# Editing an antibody Fv against ribosomal protein eL22

The target, eukaryotic large ribosomal subunit protein eL22: MAPAAKKGSKKVQSFVVDCTRPVDDAIMDIASFEQFLTERIKVGGKAGALGDAVSVSSDKNSVTVSSESAMSKRYLKYLTKKYLKKHNVRDWLRVIASNKDRNVYELRYFNIAEGGDEEE

The starting antibody Fv: VH: EVQLVQSGAEVKKPGASVKVSCKASGYTSNIPSIHWVRQAPGQGLEWIGGILLHYGKTKYRQKFQGRVTMTADTSTSTVYMELSSLRSEDTAVYYCARGALFRVGGGIVAIIDVWGQGTLVTVSS VL: DVQVTQSPSSLSASVGDRVTITCRSSQSVVNKYGDRRLSWYLHKPGKAPQLLIYEASNRASGVPDRFSGSGSGTDFTLTISSLQPEDFATYYCMQRLNLTLTFGQGTKVEIK

Backbone model:
């Protein structure tokens, strides 16, 4: 599915989770993560009913969530953390806001020297 | 810490199937993946495929697609590889190996470090 | 579709010799983070393969310092600075791409 501007003229927000490291290291499957987000993102209080309001897509290393409404970046971080816990990799991976693009989270390995992430 | 113990040697006729087990013992909590690698007589190491244990997701080398199935039983920490339609060319020692994460110098690396002892599969008439 | 080629296929050497084995990949093994997804293994008949070098240049635990690895991009080298009797074996490089492993064809190091 090509990411194109929606015809509805509403401002669409897109957020990306860059999973390159865990996917490259074969500890995470990108299709599994895409499916999880598709099933868990709530629209109008209902999980799995994305309709035209939210789209979830992936490439080899990343998942993109596009939303016409007030979906927050923090909600995506929350769901991502739940996914990592479900798949028993939360102790290894942190969800970190990208320095280069504020609409991007990166999955990075936990760095003992850096400690906690204040964007929780 | 982690040991991988494989099932014993097998002798099979052409056309049969073989199922080799690989049981992890010790500290098994960090085994994200298991790989299967074989060595035929006089040949090098050949990757057959791998499985992501937490996902059940498999990837097989193209030449084995359709003949190999890898499964895991997480309750017993055991992974299985089944190879069907055996030919004499499938005579080999089959190894399982762990893919795992390690903390090294403040970072994390993923490496293939622990190997099972090998299982000889002989295919002969 | 990655191809990994080792050179030489075999060599004869004496105890004390310096041995150099090269590994070339058809695709860069270096990802956008600078990680070098290449490892070296030692394999003797009747035994499981043994990890020697990971991430191109790091020795695995218990591996003697006469083993060293170097390289980047597509070209990598394993060096044994002074060959010992226990080092006569077949050596493999291995590139990892996601869940896929690709081994070189191996280099047999034989006693002269």
């Amino acid at each position: 599915m090509a990411p194109a501007a929606k015809k509805g003229s509403k401002k669409v927000q897109s957020f990306v989770v860059d999973c390159t490291r865990p996917v490259d290291d074969a500890i995470m499957d990108i299709a599994s993560f895409e499916q999880f987000l598709t099933e868990r993102i709530k629209v109008g209080g209902k999980a799995g009913a994305l309709g035209d309001a939210v789209s979830v897509s992936s490439d080899k290393n990343s998942v993109t969530v596009s939303s016409e409404s007030a979906m927050s970046k923090r909600y995506l971080k929350y769901l991502t953390k739940k996914y990592l816990k479900k798949h028993n990799v939360r102790d290894w991976l942190r969800v970190i806001a990208s320095n280069k693009d504020r609409n991007v989270y990166e999955l990075r390995y936990f760095n003992i020297a850096e400690g906690g992430d204040e964007e929780e | 810490e982690v040991q991988l113990v494989q099932s014993g040697a097998e002798v099979k006729k052409p056309g049969a199937s073989v199922k080799v087990s690989c049981k992890a013992s010790g500290y098994t909590s960090n085994i994200p993946s298991i790989h299967w690698v074989r060595q035929a007589p006089g040949q090098g190491l050949e990757w057959i495929g791998g499985i992501l244990l937490h996902y059940g997701k498999t990837k097989y080398r193209q030449k084995f697609q359709g003949r190999v199935t890898m499964t895991a039983d997480t309750s017993t920490s055991t992974v299985y590889m089944e190879l069907s339609s055996l030919r004499s060319e499938d005579t080999a020692v089959y190894y399982c190996a762990r893919g795992a994460l390690f903390r090294v110098g403040g970072g994390i690396v993923a490496i293939i470090d622990v190997w099972g002892q090998g299982t000889l599969v002989t295919v002969s008439s | 579709d990655v191809q990994v080629t080792q050179s030489p296929s075999s060599l004869s050497a004496s105890v004390g010799d310096r041995v150099t084995i090269t590994c070339r990949s058809s695709q860069s093994v270096v990802n956008k983070y600078g990680d070098r997804r290449l490892s070296w293994y030692l394999h003797k008949p009747g035994k499981a393969p043994q990890l020697l070098i990971y991430e191109a240049s790091n020795r695995a635990s218990g591996v003697p310092d006469r083993f060293s690895g170097s390289g980047s991009g597509t070209d990598f080298t394993l060096t044994i600075s002074s060959l010992q009797p226990e080092d006569f074996a077949t050596y493999y490089c291995m590139q990892r791409l996601n869940l896929t492993l690709t081994f070189g064809q191996g280099t047999k190091v034989e006693i002269k």

The site centred on a target stretch rich in aspartate, running from Asp18 to Asp29 and containing the nonpolar loop residues Ala26, Ile27 and Met28. The light chain faced the earlier part of this stretch, including target Arg21, Asp24 and Asp25. Heavy-chain CDR-H2 covered the later part and reached target His87 and Asn88, while CDR-H3 lay against target Trp92 and Tyr109.

All structures and outcomes here were computed rather than measured, with each change in binding reflecting how a structure prediction model rated the variant's interface. Each candidate was compared with the parent sequence, meaning the best design up to that point. Residues are numbered sequentially along each chain, not by an antibody convention.

## CDR-H2 and CDR-L3 along the acidic stretch

The first candidate carried heavy-chain Y55G. The tyrosine, in CDR-H2, had rested against target Met28, Asp29, Ser32 and His87 and hydrogen-bonded to the backbone of Ile27. The edit was predicted to be neutral, and the parent sequence was kept. Glycine made no persistent contact, but heavy-chain Leu52 reached target Asp29 and light-chain Arg96 formed a salt bridge with target Asp25. These adjustments may have offset the missing ring.

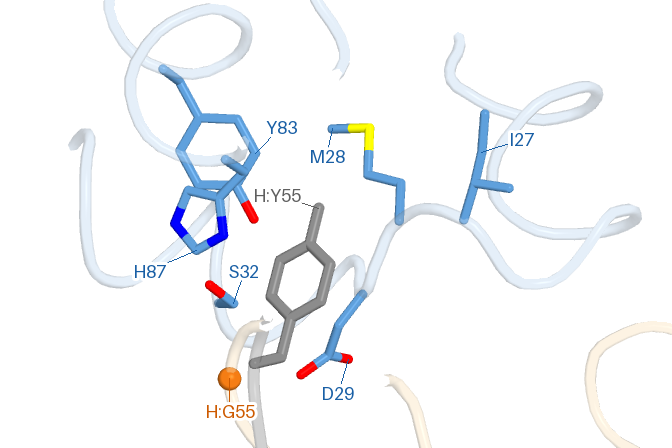
Heavy-chain Y55G, with the old side chain in gray, the new residue in orange, and target Ile27, Met28, Asp29, Ser32, Tyr83 and His87 in blue. Each close-up shows one of several predicted models, with close polar atoms joined by dashes; the text counts only contacts that most of the models share.

Heavy-chain K57I/light-chain R96V replaced two basic residues with branched, nonpolar ones. The lysine had formed a salt bridge with target Asp29, and the arginine had lain against target Asp25 and hydrogen-bonded to its backbone. The result was a large predicted loss. The complex could not be modelled reliably, so the new contacts were unknown. Removing positive charge opposite an acidic surface was a plausible cause, although neither edit could be blamed individually.

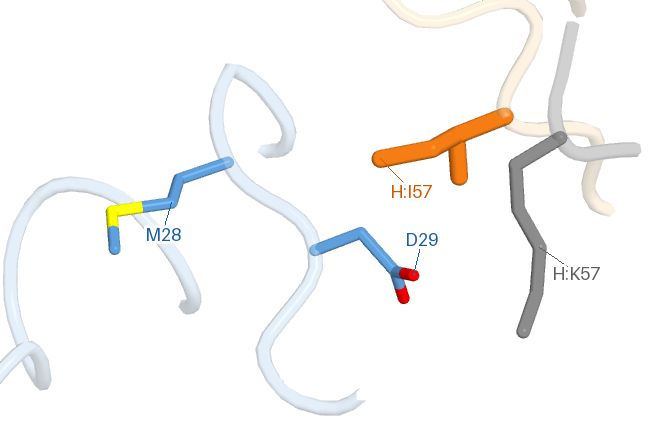
Heavy-chain K57I, laid onto the parent pose beside target Met28 and Asp29.

In CDR-L3, light-chain N98G removed the side chain of a residue that had touched target Val23 and shared a backbone-to-backbone hydrogen bond with target Asp24. This edit was predicted to be beneficial and entered the parent sequence. Glycine kept the backbone bond. Nearby, light-chain Arg96 moved its hydrogen bond from the backbone of target Asp25 to that of Asp24 and took over the Asp25 salt bridge from light-chain Arg37. Glycine's small size and conformational freedom may have let the loop settle more favorably against these aspartates.

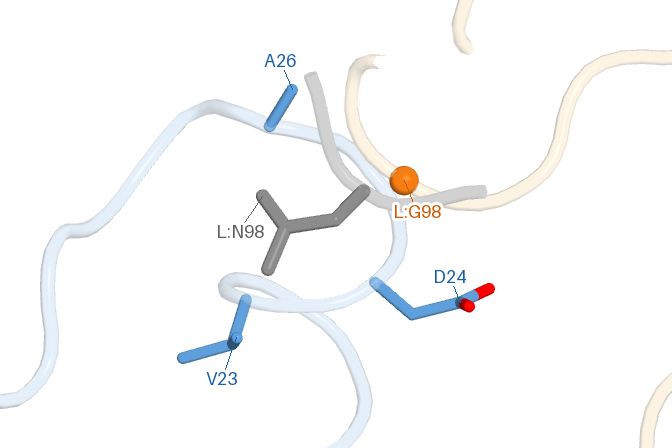
Light-chain N98G beside target Val23, Asp24 and Ala26.

Light-chain G98L then placed a bulky side chain at the same position, where glycine had held target Asp24 through the backbone alone. It was predicted to be strongly deleterious, and glycine stayed. Leucine touched target Val23, but the backbone bond disappeared. The geometry of the main chain therefore seemed to matter more here than added nonpolar contact.

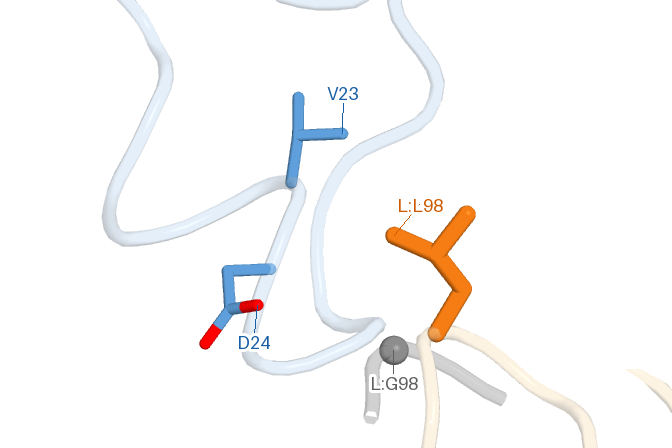
Light-chain G98L with target Val23 and Asp24.

Heavy-chain Y55S put a small polar residue in place of the ring that lay across target Met28, Asp29, Ser32 and His87. Predicted binding was essentially unchanged, and the edit was not retained. Serine touched only target Asp29. Elsewhere, heavy-chain His54 gained a hydrogen bond to target Asn88, while some packing was lost, including that of heavy-chain Leu52 on target Ala26. As with glycine, the interface appeared able to rebalance around a small residue.

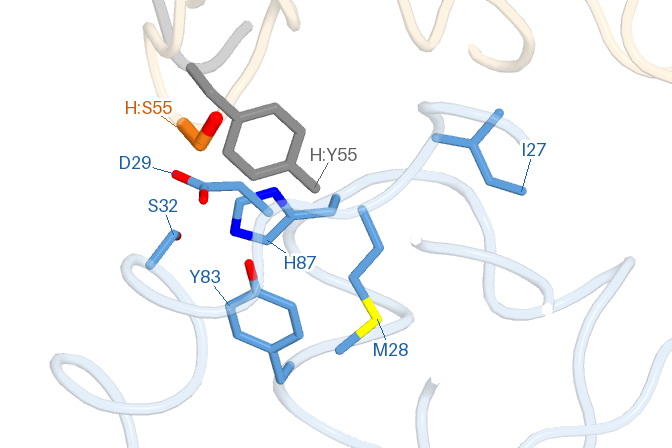
Heavy-chain Y55S among target Ile27, Met28, Asp29, Ser32, Tyr83 and His87.

The next candidate was heavy-chain Y55F/light-chain N31R. It removed the hydroxyl from that same tyrosine and replaced a CDR-L1 asparagine that had hydrogen-bonded to target Asp24. Together the edits gave a predicted loss. Phenylalanine preserved the ring's packing and added target Tyr83, and the new arginine formed a salt bridge with target Asp24. However, light-chain Arg37, while gaining a salt bridge with target Asp25, came close to target Arg21. Crowding of positive charges may have outweighed the gains, but the two edits' effects were not separated.

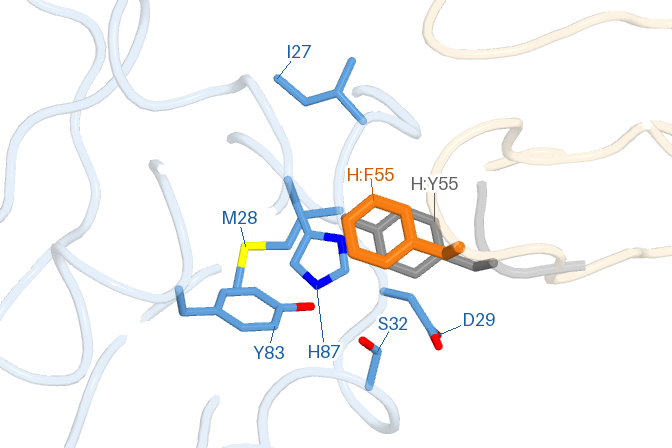
Heavy-chain Y55F with target Ile27, Met28, Asp29, Ser32, Tyr83 and His87.

Light-chain L99W enlarged a CDR-L3 residue that had sat against target Ala26. The substitution was predicted to be deleterious. Tryptophan reached no partner beyond that alanine, light-chain Asn31 lost its hydrogen bond to target Asp24, and light-chain Arg37 again approached target Arg21. The larger ring probably disturbed the neighboring polar network.

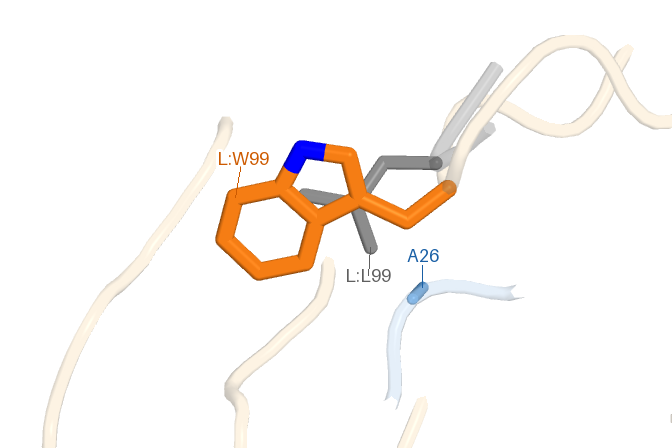
Light-chain L99W next to target Ala26.

Light-chain R37V/G98Y altered two partners of target Asp24. In the parent sequence, the arginine had formed a salt bridge with it and the glycine had bonded to its backbone. A large predicted loss followed, and no dependable binding arrangement emerged. Lost charge pairing could have been responsible, as could bulk at light-chain position 98, where leucine had already fared badly.

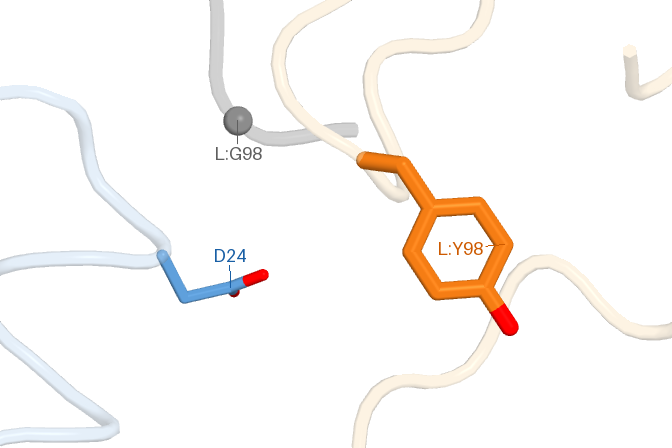
Light-chain G98Y, superimposed on the parent pose near target Asp24.

## Around the target's central loop

Heavy-chain P32A changed a CDR-H1 proline that had contacted target Ile27. The edit was predicted to be deleterious. Alanine still touched the isoleucine, so the local contacts did not explain the result. In CDR-H3, heavy-chain Arg103 lost a hydrogen bond to the backbone of target Phe110, which suggested that the rigid proline might help position the surrounding loops.

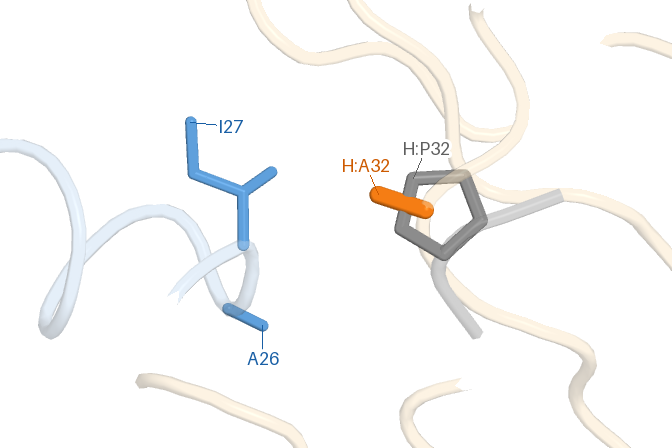
Heavy-chain P32A beside target Ala26 and Ile27.

With heavy-chain Y55N, an amide replaced the ring that covered target Met28, Asp29, Ser32 and His87. This candidate showed a large predicted loss. Asparagine found no lasting partner, and the antibody shifted on the target. Heavy-chain His54 moved onto target Ile27, heavy-chain Lys57 lost its packing against target Asp29, and heavy-chain Arg103 left target Asp91 and Trp92. Because glycine and serine had been tolerated, the missing ring was not a sufficient explanation. Asparagine itself may have favored a different loop arrangement.

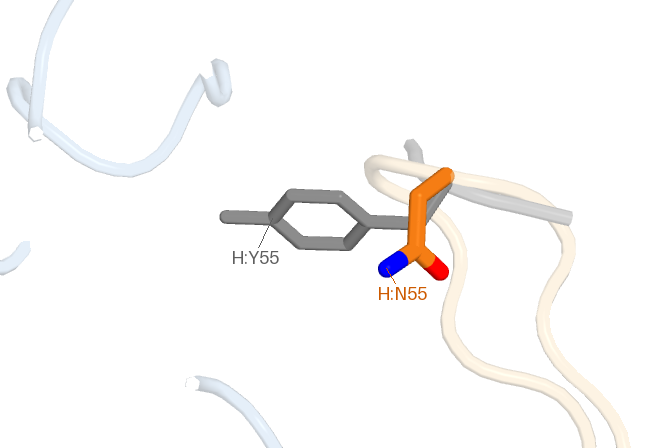
Heavy-chain Y55N, with the parent antibody laid onto the candidate's pose.

Heavy-chain L52E introduced a carboxylate where leucine had rested on target Ala26. It was predicted to be strongly deleterious, and the antibody's placement was too uncertain for contacts to be assigned. Glutamate was probably a poor match because burying a charge against a nonpolar loop is costly, and target Asp29 nearby could have repelled it.

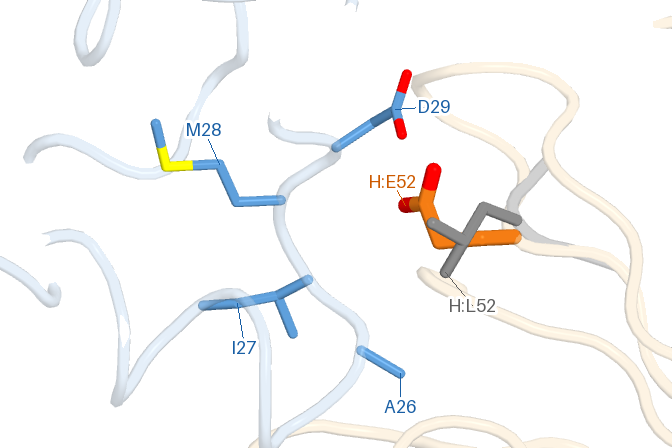
Heavy-chain L52E, laid onto the parent pose with target Ala26, Ile27, Met28 and Asp29.

Light-chain N31I exchanged the asparagine that hydrogen-bonded to target Asp24 for a hydrophobic residue. The outcome was a predicted loss. Isoleucine only grazed the aspartate, and its side chain could donate no hydrogen bond. With no other contact changes apparent, loss of that bond was the likeliest cause.

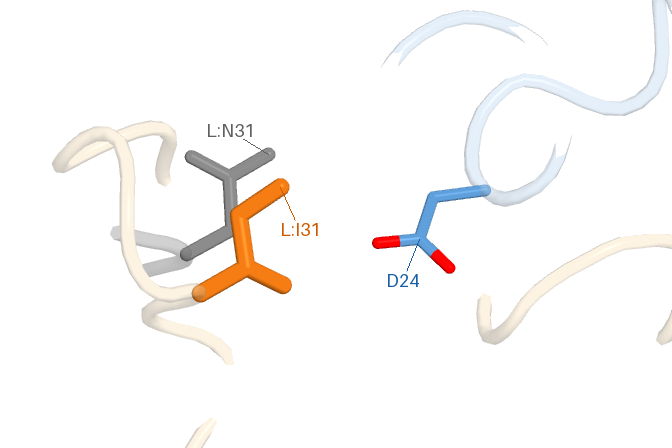
Light-chain N31I facing target Asp24.

## CDR-H3 and CDR-H2 across the nonpolar surface

Heavy-chain I108N made a polar substitution in CDR-H3, where isoleucine had lain against target Trp92 and Tyr109. The edit was predicted to be deleterious. Asparagine kept the contact with target Tyr109 and hydrogen-bonded to the backbone of Phe110, but it no longer reached Trp92. Heavy-chain Arg103 lost its own bond to target Phe110, and light-chain contacts around target Asp25 rearranged. The new hydrogen bond apparently did not repay the lost hydrophobic packing.

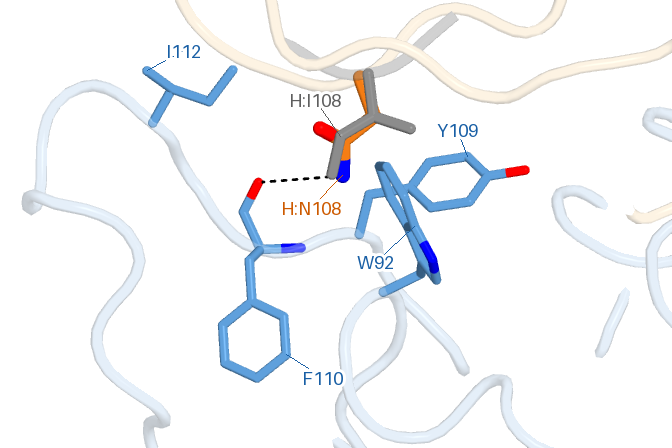
Heavy-chain I108N with target Trp92, Tyr109, Phe110 and Ile112.

Heavy-chain Y55N/I108Y changed both the tyrosine over target Met28, Asp29, Ser32 and His87 and the isoleucine on target Trp92 and Tyr109. The pair produced a predicted loss. The asparagine again had no stable contact, and the new tyrosine touched target Tyr109 but not Trp92. The antibody shifted, breaking the salt bridge between heavy-chain Lys57 and target Asp29. Y55N alone had also moved the antibody and was a likely contributor. The loss was smaller with I108Y present, but that did not establish how I108Y would behave alone.

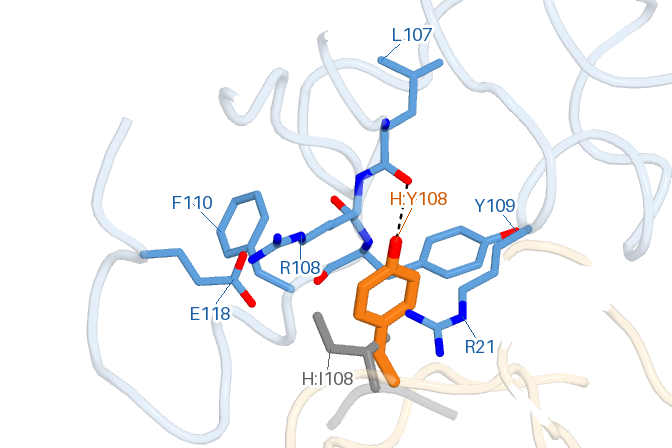
Heavy-chain I108Y near target Arg108, Tyr109 and Phe110, with the parent antibody laid onto the candidate's pose.

Heavy-chain L52M/F102Q replaced the leucine on target Ala26 and a CDR-H3 phenylalanine that had only brushed target Trp92. The combination was predicted to be beneficial, and both edits joined light-chain N98G in the parent sequence. Methionine extended along target Ala26, Ile27 and Met28, whereas glutamine stayed at the margin of Trp92. A longer, flexible, nonpolar side chain plausibly fitted the target loop better, although the gain could not be assigned to either edit alone.

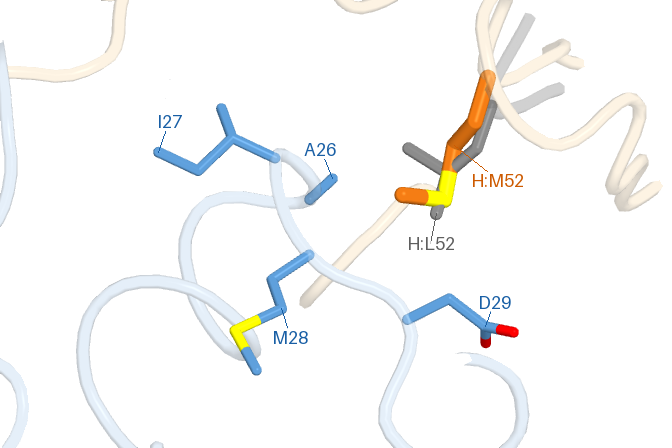
Heavy-chain L52M alongside target Ala26, Ile27, Met28 and Asp29.

Heavy-chain H54E placed an acidic residue in CDR-H2, where histidine had made only glancing contact with target Asn88. It gave a predicted gain and was carried forward. Glutamate lay against target His87 and hydrogen-bonded to it. Heavy-chain Tyr55 traded a hydrogen bond with the backbone of target Ile27 for one with Tyr83, and heavy-chain Gly106 gained a backbone bond to target Ile112. Unlike heavy-chain position 52, this position faced a polar patch with target Lys86 nearby, which probably made a carboxylate suitable.

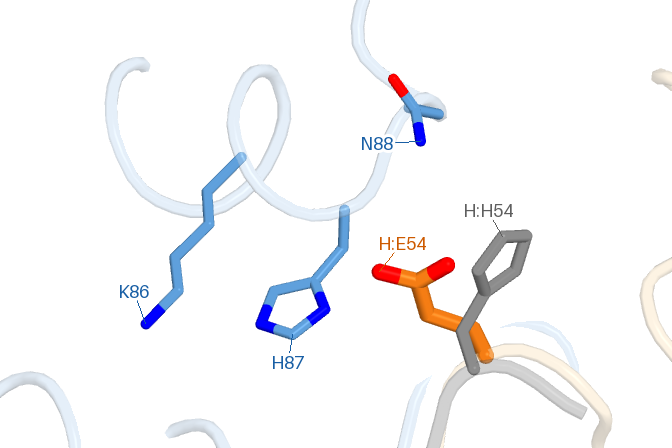
Heavy-chain H54E beside target Lys86, His87 and Asn88.

## The whole interface

The best design combined heavy-chain L52M/H54E/F102Q with light-chain N98G. It showed a large predicted gain over the starting antibody, and its interface was modelled with confidence.

Its sequence: VH: EVQLVQSGAEVKKPGASVKVSCKASGYTSNIPSIHWVRQAPGQGLEWIGGIMLEYGKTKYRQKFQGRVTMTADTSTSTVYMELSSLRSEDTAVYYCARGALQRVGGGIVAIIDVWGQGTLVTVSS VL: DVQVTQSPSSLSASVGDRVTITCRSSQSVVNKYGDRRLSWYLHKPGKAPQLLIYEASNRASGVPDRFSGSGSGTDFTLTISSLQPEDFATYYCMQRLGLTLTFGQGTKVEIK

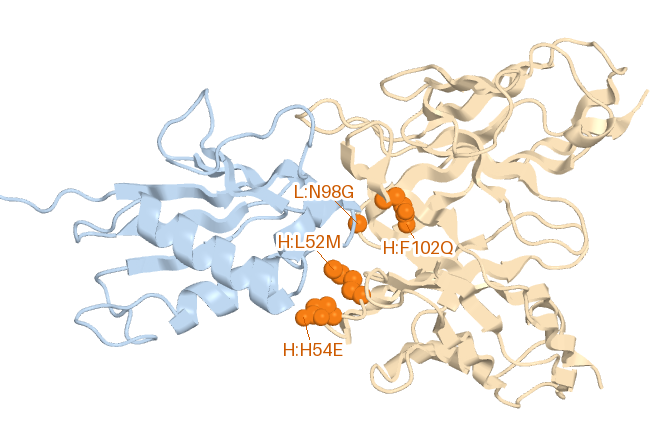
The final complex, with the target in pale blue, the antibody in pale orange, and the side chains that differ from the start as orange spheres.

Along the target's charged stretch, the predictions favored complementary charges and hydrogen bonds. In the final model, light-chain Lys32 and Asp35 paired with target Asp18 and Arg21, light-chain Arg37 and Arg96 met target Asp25, and heavy-chain Lys57 paired with target Asp29. Target Asp24 was best served by asparagine at light-chain position 31 and the backbone of glycine at position 98.

Over target Ala26 to Met28, Trp92 and Tyr109, the favored side chains were nonpolar and of moderate size: light-chain Leu99 and heavy-chain Pro32, Met52 (tested only with Gln102) and Ile108, alongside the unedited Leu101. Near target His87, a hydrogen-bond acceptor, glutamate, was preferred at heavy-chain position 54. Heavy-chain position 55 accepted glycine or serine in the backgrounds tested, despite the tyrosine's broad contacts.

The predictions argued against an acid at heavy-chain position 52, asparagine at heavy-chain positions 55 and 108, added bulk at light-chain positions 98 and 99, and nonpolar replacements for the residues that engaged the target's aspartates.